Designing a minibinder against a bacterial rhodanese-related sulfurtransferase

This site on a bacterial rhodanese-related sulfurtransferase mixes tyrosines and aliphatic side chains with many aspartates and glutamates. The chemical problem is to cover nonpolar surface while leaving the nearby carboxylates either hydrated or paired.

Target sequence: MSELRKAVDQFWSDLKDGRNNIISCEQLNQAIENNYPLYLLDIRKPEDYAEKHIDGAINVPWVEVGDYLDDFPKDEKIIVICYTGQTAGQTVALLRLLGFDACSLKGGMSCEQAFLPLKASCAS

Starting binder, 66 residues: NAAERLRRIARRPGLKPEKRVRLLRGPVLAGEYRELLLEILAEIIREVEDPEDRRTAIEAYEEAAQ

Predicted structure:
Amino acid sequence: MSELRKAVDQFWSDLKDGRNNIISCEQLNQAIENNYPLYLLDIRKPEDYAEKHIDGAINVPWVEVGDYLDDFPKDEKIIVICYTGQTAGQTVALLRLLGFDACSLKGGMSCEQAFLPLKASCAS
Amino acid sequence: NAAERLRRIARRPGLKPEKRVRLLRGPVLAGEYRELLLEILAEIIREVEDPEDRRTAIEAYEEAAQ
């Protein structure tokens, strides 16, 4: 598959240039504060999203992400958020092979809250 | 701002009505952006043709309205 091969080759070319598709909590906070257009995708379980999440994120549980491949934007940067960054990293790798501009959040929701706007459920 | 991000995601051109409802489930469950969610869900209810998808959208609207 020439398109798949191009995506794979591009990943290692980017990596050689220091681009690893991982965004730090600080970088994400700066992008949000600057109103950079981001698609914030929280792949954690719905109950964990409802308890606390990055403000403006939507929730698509990790096991369901494959159902949305035709619905994610290819013209906007997608930030994939999970608990610690591990499943987000796997998801980003797959999304980038499909042509999405995706990055994972380093540390997932374990990031220091001082750097991120967070939303907690008030529906107790 | 977060409301503008949510609005952009939910109103993306070409996004099928049933998928718009599914993408809003998290915010509805979290109980946030109530006015915005009701506005978007009302639009979806008007657009959707399939009766089962309409019922699902109405249920989401009712949950968001609580």

All structures and binding changes here come from a prediction model's assessment of each variant, not from measurement. Each variant is built on the current lead, the best design so far, and compared with it. Target residues are labelled as such; all others belong to the binder.

1. What does A2S+R12V+R22M do to the starting design? Result: It ranks far worse. In the current lead, R12 forms a salt bridge with target D75, while R22 pairs with target D67 and hydrogen-bonds to target Y68. The replacements carry no charge, but the variant has no reliable placement, so the cause is uncertain.

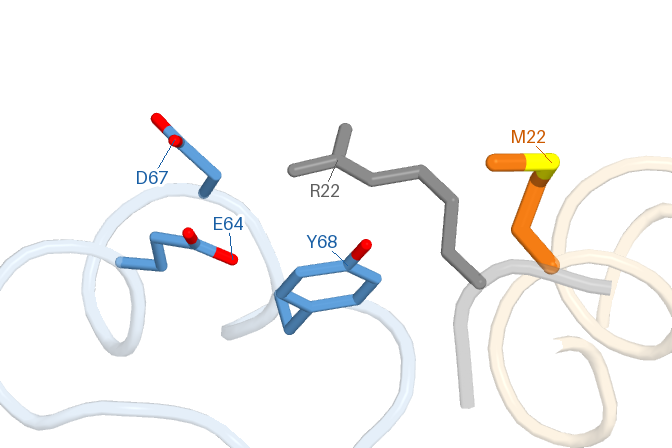
R22M beside target E64, D67 and Y68, with the old side chain gray, the new one orange and target residues blue. Here and below, any dashes link polar atoms that lie close in one sampled model; the text goes by what most predictions agree on, which may be fewer bonds.

2. How does K19R+E32R fare? Result: It is a poorer predicted binder. K19 pairs with target D71, and E32 hydrogen-bonds to target H53 near target D55 and K119. Reversing the charge at 32 might trade repulsion from the aspartate for repulsion from the lysine, though no dependable structure confirms this.

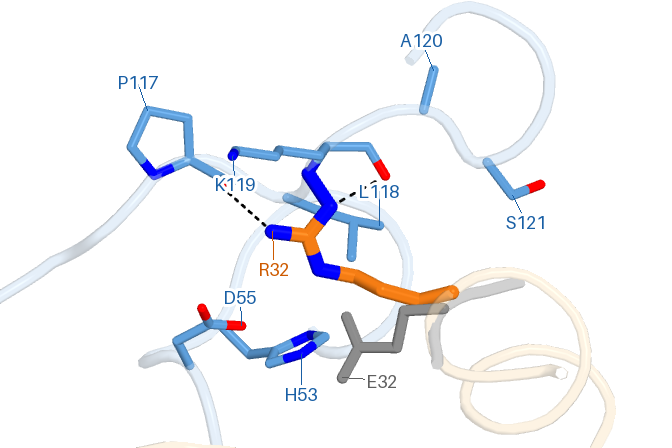
E32R near target H53, D55 and K119.

3. What follows from R22H+P27Y in helix 2? Result: The pair is disfavored by the calculation. Histidine, shorter and mostly neutral, is unlikely to reproduce the salt bridge to target D67, and tyrosine adds bulk where P27 rests against target Y49. The new contacts are unresolved.

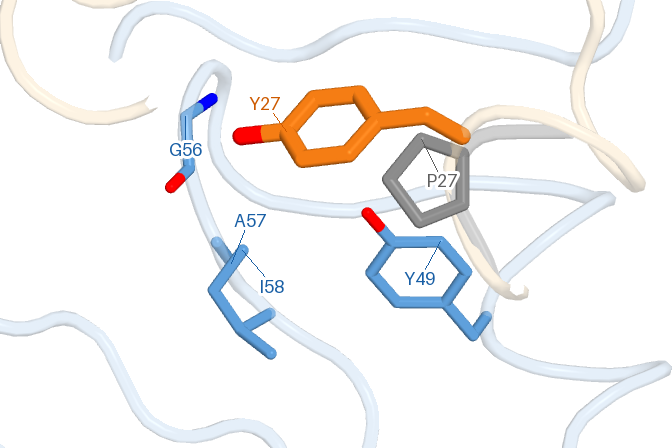
P27Y near target Y49, G56 and I58.

4. How does R5V+R12A+L23R compare? Result: It is predicted to destabilize the complex greatly. Valine cannot make the R5 hydrogen bond to the target Y36 backbone, and L23R puts a charge where leucine lies against target Y68. Either could matter, but the model cannot place this binder with confidence.

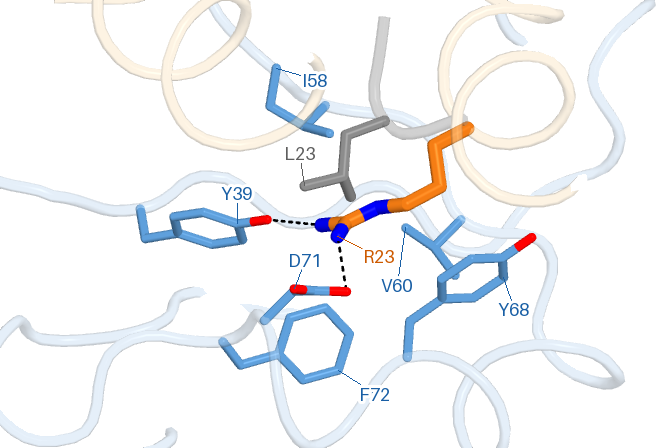
L23R among target Y39, I58, V60, Y68 and F72.

5. What happens with R12A+E32S, both in loops? Result: The variant ranks better and becomes the current lead. A12 gives up the salt bridge to target D75 and only grazes target D71, while S32 makes no lasting contact. The binder shifts: R8 loses target E76, and R5 now meets target Y39 and the target L38 backbone. The gain may reflect this reseating or relief of repulsion near target D55.

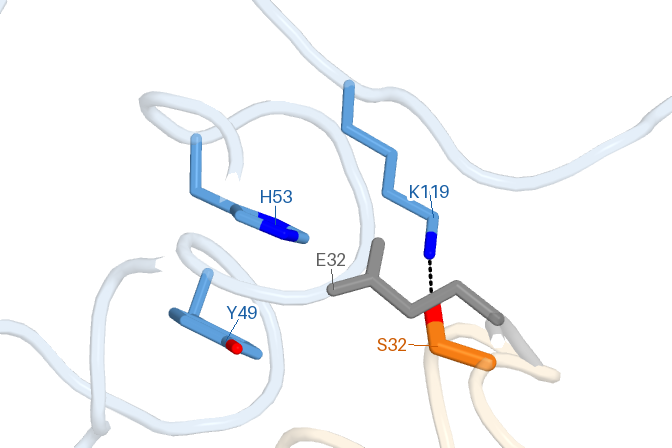
E32S near target Y49, H53 and K119.

6. Where does L15K+K19L+L29M rank? Result: Far worse than the current lead. There, L15 leans on target Y68, K19 pairs with target D67, and L29 covers target P46 and E47. No trustworthy arrangement emerges, perhaps because the changes put charge at a nonpolar contact and hydrocarbon at a charged one.

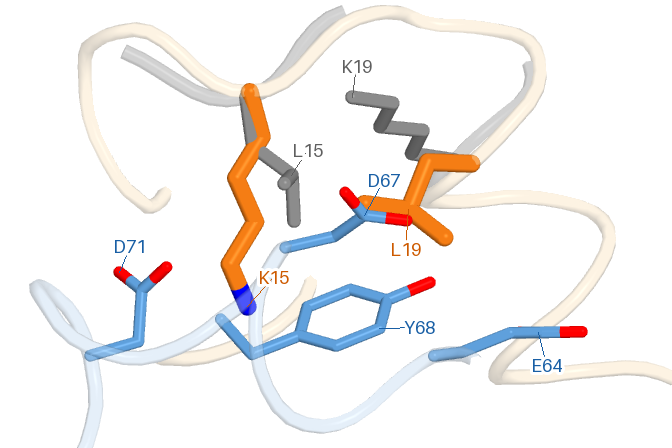
K19L+L15K overlaid on the earlier design's pose, near target E64, D67, Y68 and D71.

7. What is the effect of K19R+L29K+A30S? Result: It is predicted to be very damaging. Position 19 stays positive, but L29 and A30, which sit against target P46 and A50 respectively, become polar. Poorer nonpolar contact is plausible, as is a misfit of the larger arginine; the modelled complex is too uncertain to decide.

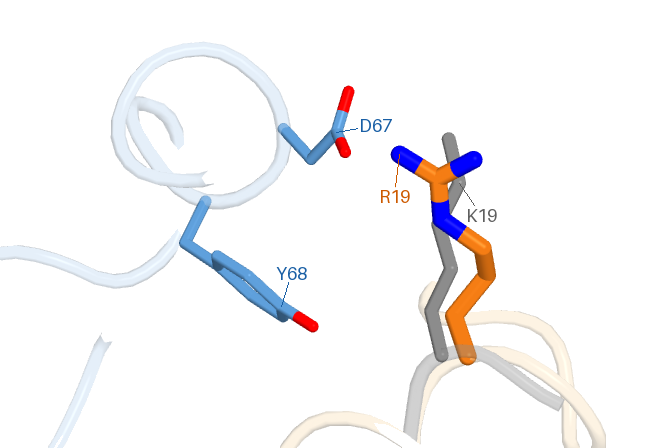
K19R overlaid on the earlier design's pose, beside target D67 and Y68.

8. How does the calculation treat R5E+L15K+R22K? Result: It strongly disfavors them. R5 lies across target Y39 and I58 and pairs with target E76, so glutamate there would presumably be repelled. The contacts of L15 with target Y68 and R22 with target E64 may also suffer, and the binder finds no clear position.

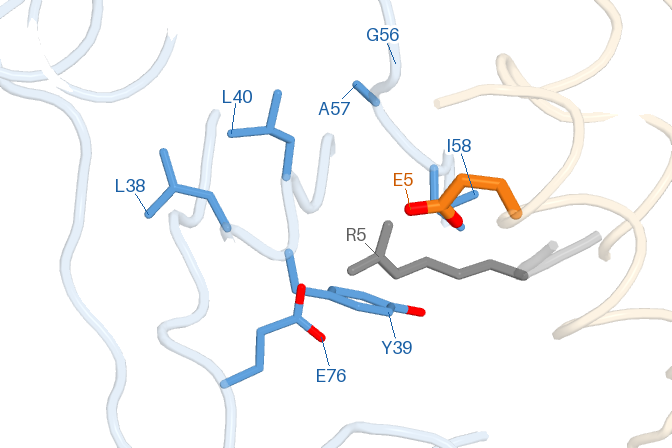
R5E overlaid on the earlier design's pose, near target L38, Y39, I58 and E76.

9. What comes of K19E+G26E+P27Y? Result: This is a much poorer predicted binder. K19E puts an acid where lysine pairs with target D67. G26 just brushes target P46, Y49, A50 and N59, so enlarging it and its neighbor could crowd that surface. Without a reliable structure, both explanations are inferences.

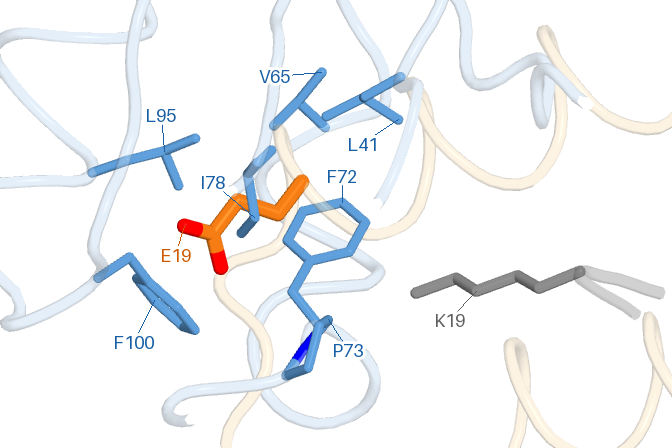
K19E overlaid on the earlier design's pose, with target V65, F72 and P73 among the residues drawn.

10. How does R5F+P27Y+A30S perform? Result: It ranks far worse. Phenylalanine could in principle cover target Y39, but it cannot supply the R5 hydrogen bond or salt bridge. P27Y again appears in a variant the model cannot seat, although it is never tested alone.

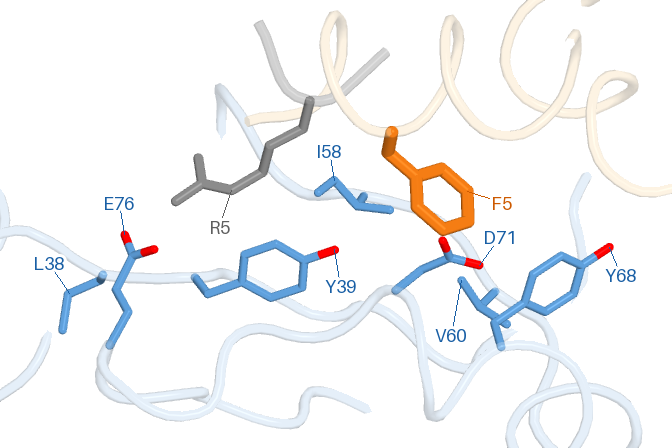
R5F near target L38, Y39, I58 and E76.

11. What does L29R+Y33D do? Result: It is predicted to destabilize the complex. R29 keeps the contact with target P46 and adds a salt bridge to target E47, while D33 loses the tyrosine's light contact with target D55 and G56. The binder shifts, and R5 loses target L38 and Y39. Losses elsewhere apparently can outweigh a new salt bridge.

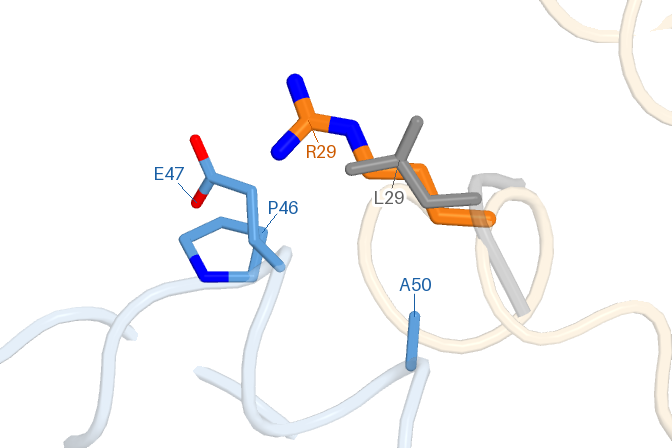
L29R beside target P46, E47 and A50.

12. How does K19R+R22E+L23I turn out? Result: It is heavily disfavored by the calculation. R22 rests against target E64, so glutamate would bring like charges together. Isoleucine also reshapes the L23 contact with target V60 and Y68. Repulsion is a reasonable suspect, but the new geometry is undetermined.

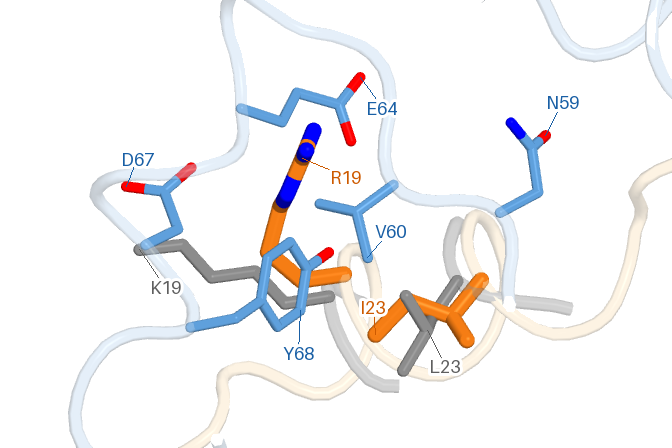
K19R+L23I overlaid on the earlier design's pose, near target V60, E64, D67 and Y68.

13. What is predicted for R5E+L6A+R22M? Result: The changes are predicted to be severely damaging. R5E again sets an acid by target E76, alanine shortens the L6 side chain that reaches target I58, and methionine removes a positive charge near target E64. With no credible placement, their effects cannot be separated.

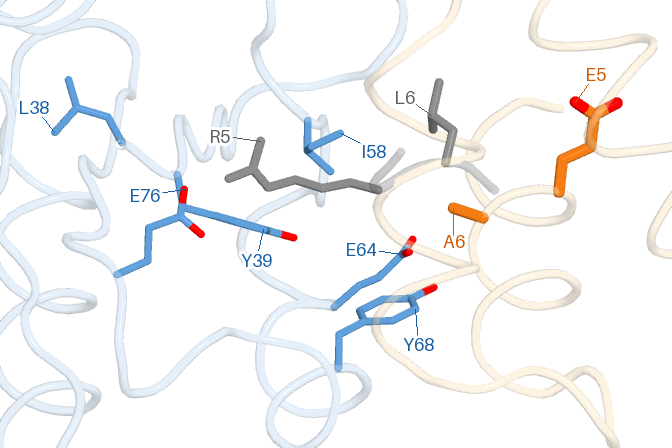
R5E+L6A overlaid on the earlier design's pose, near target Y39, I58 and E76.

14. Where does L6I+R25Y+S32Y stand? Result: It is a far poorer predicted binder. R25Y removes the charge paired with target E64 and puts a ring beside target P46. L6I moves a branch point next to target I58, and S32Y enlarges a residue with no stable contact. Shape may be the problem, but the variant's contacts are unknown.

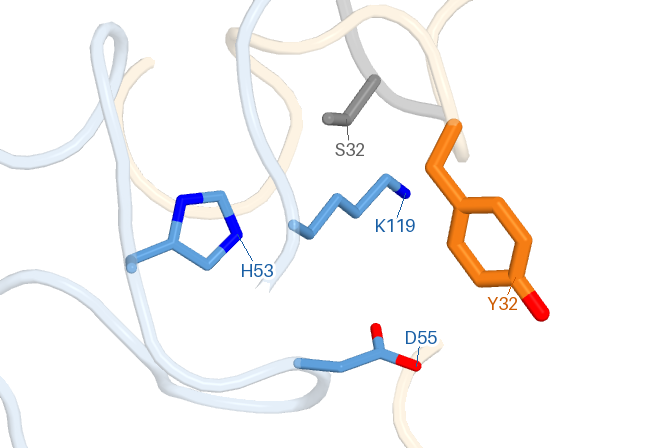
S32Y overlaid on the earlier design's pose, near target H53, D55 and K119.

15. What happens with I9L+L23V+S32E? Result: The variant ranks far better and becomes the current lead. Where I9 has no consistent contact, L9 reaches target Y68, D71 and F72. V23 keeps target Y68, and the restored E32 regains its hydrogen bond to target H53 despite nearby target D55. K19 and P27 lose contact with target Y68 and Y49 respectively. Leucine branches farther from the backbone and probably fits the aromatic patch better, though its contribution is not isolated.

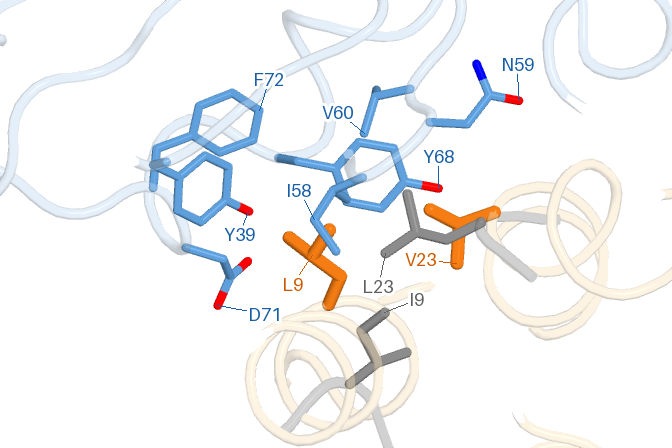
I9L+L23V among target Y39, V60, Y68, D71 and F72.

16. How does R25M+T56D fare? Result: It is predicted to destabilize the complex strongly. R25 lies against target P46, whereas T56, in helix 4, has no regular target partner. The variant cannot be reliably positioned, and these contacts do not explain so large a loss.

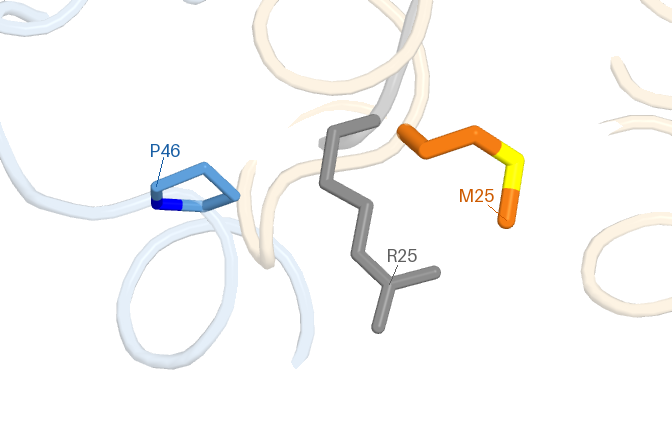
R25M overlaid on the earlier design's pose, beside target P46.

17. How does R25M+A60L+E63R fare? Result: It is predicted to be advantageous and becomes the current lead. M25 keeps the contact with target P46, while L60 and R63, in helix 4, make no sustained target contact. Elsewhere, R8 gains a salt bridge to target D71, A12 meets target Y68 and L15 meets target D67, suggesting an indirect effect. Since R25M is accommodated here, T56D is the likelier cause of the previous loss, perhaps because aspartate suits helices poorly.

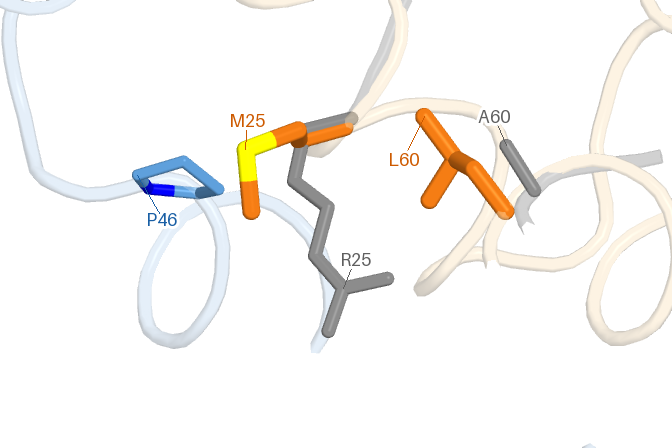
R25M+A60L, with target P46 drawn.

Variant 17 is the best design overall and a far better predicted binder than the start. It carries I9L+R12A+L23V+R25M+A60L+E63R, with position 32 back to glutamate.

Final sequence: NAAERLRRLARAPGLKPEKRVRVLMGPVLAGEYRELLLEILAEIIREVEDPEDRRTAIELYERAAQ

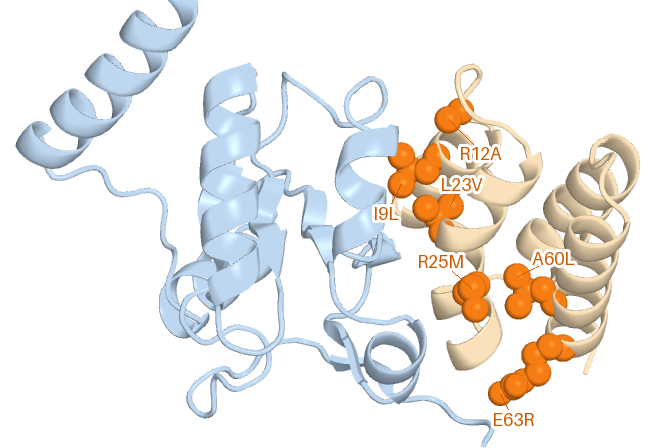
The whole final complex, target pale blue and binder pale orange, with side chains that differ from the start as orange spheres.

For this target, the predictions favor a nonpolar center built from small and medium aliphatic side chains. L9, A12, L15 and V23 gather around target Y68, with L9 also reaching target F72 and V23 reaching target V60. A second nonpolar group, M25, L29 and A30, covers target P46, E47 and A50.

Around that center, they favor positive side chains facing the acids: R5 with target E76, R8 with target D71, K19 with target E64 and D67, and R22 against target E64. Arginine seems well suited to position 5, where it also covers target Y39 and I58 and hydrogen-bonds to the target L38 backbone. Position 32 accommodates glutamate, which engages target H53 and K119.

The predictions disfavor variants with acids at 5, 19, 22 or 56, charges at 15, 23 or 29, tyrosine at 27, or arginine in place of K19. These changes all come in combinations, so each warning is provisional. Overall fit appears to matter more than any single salt bridge: one favored variant gives up the pairing at position 12, while a disfavored one adds a pairing at 29.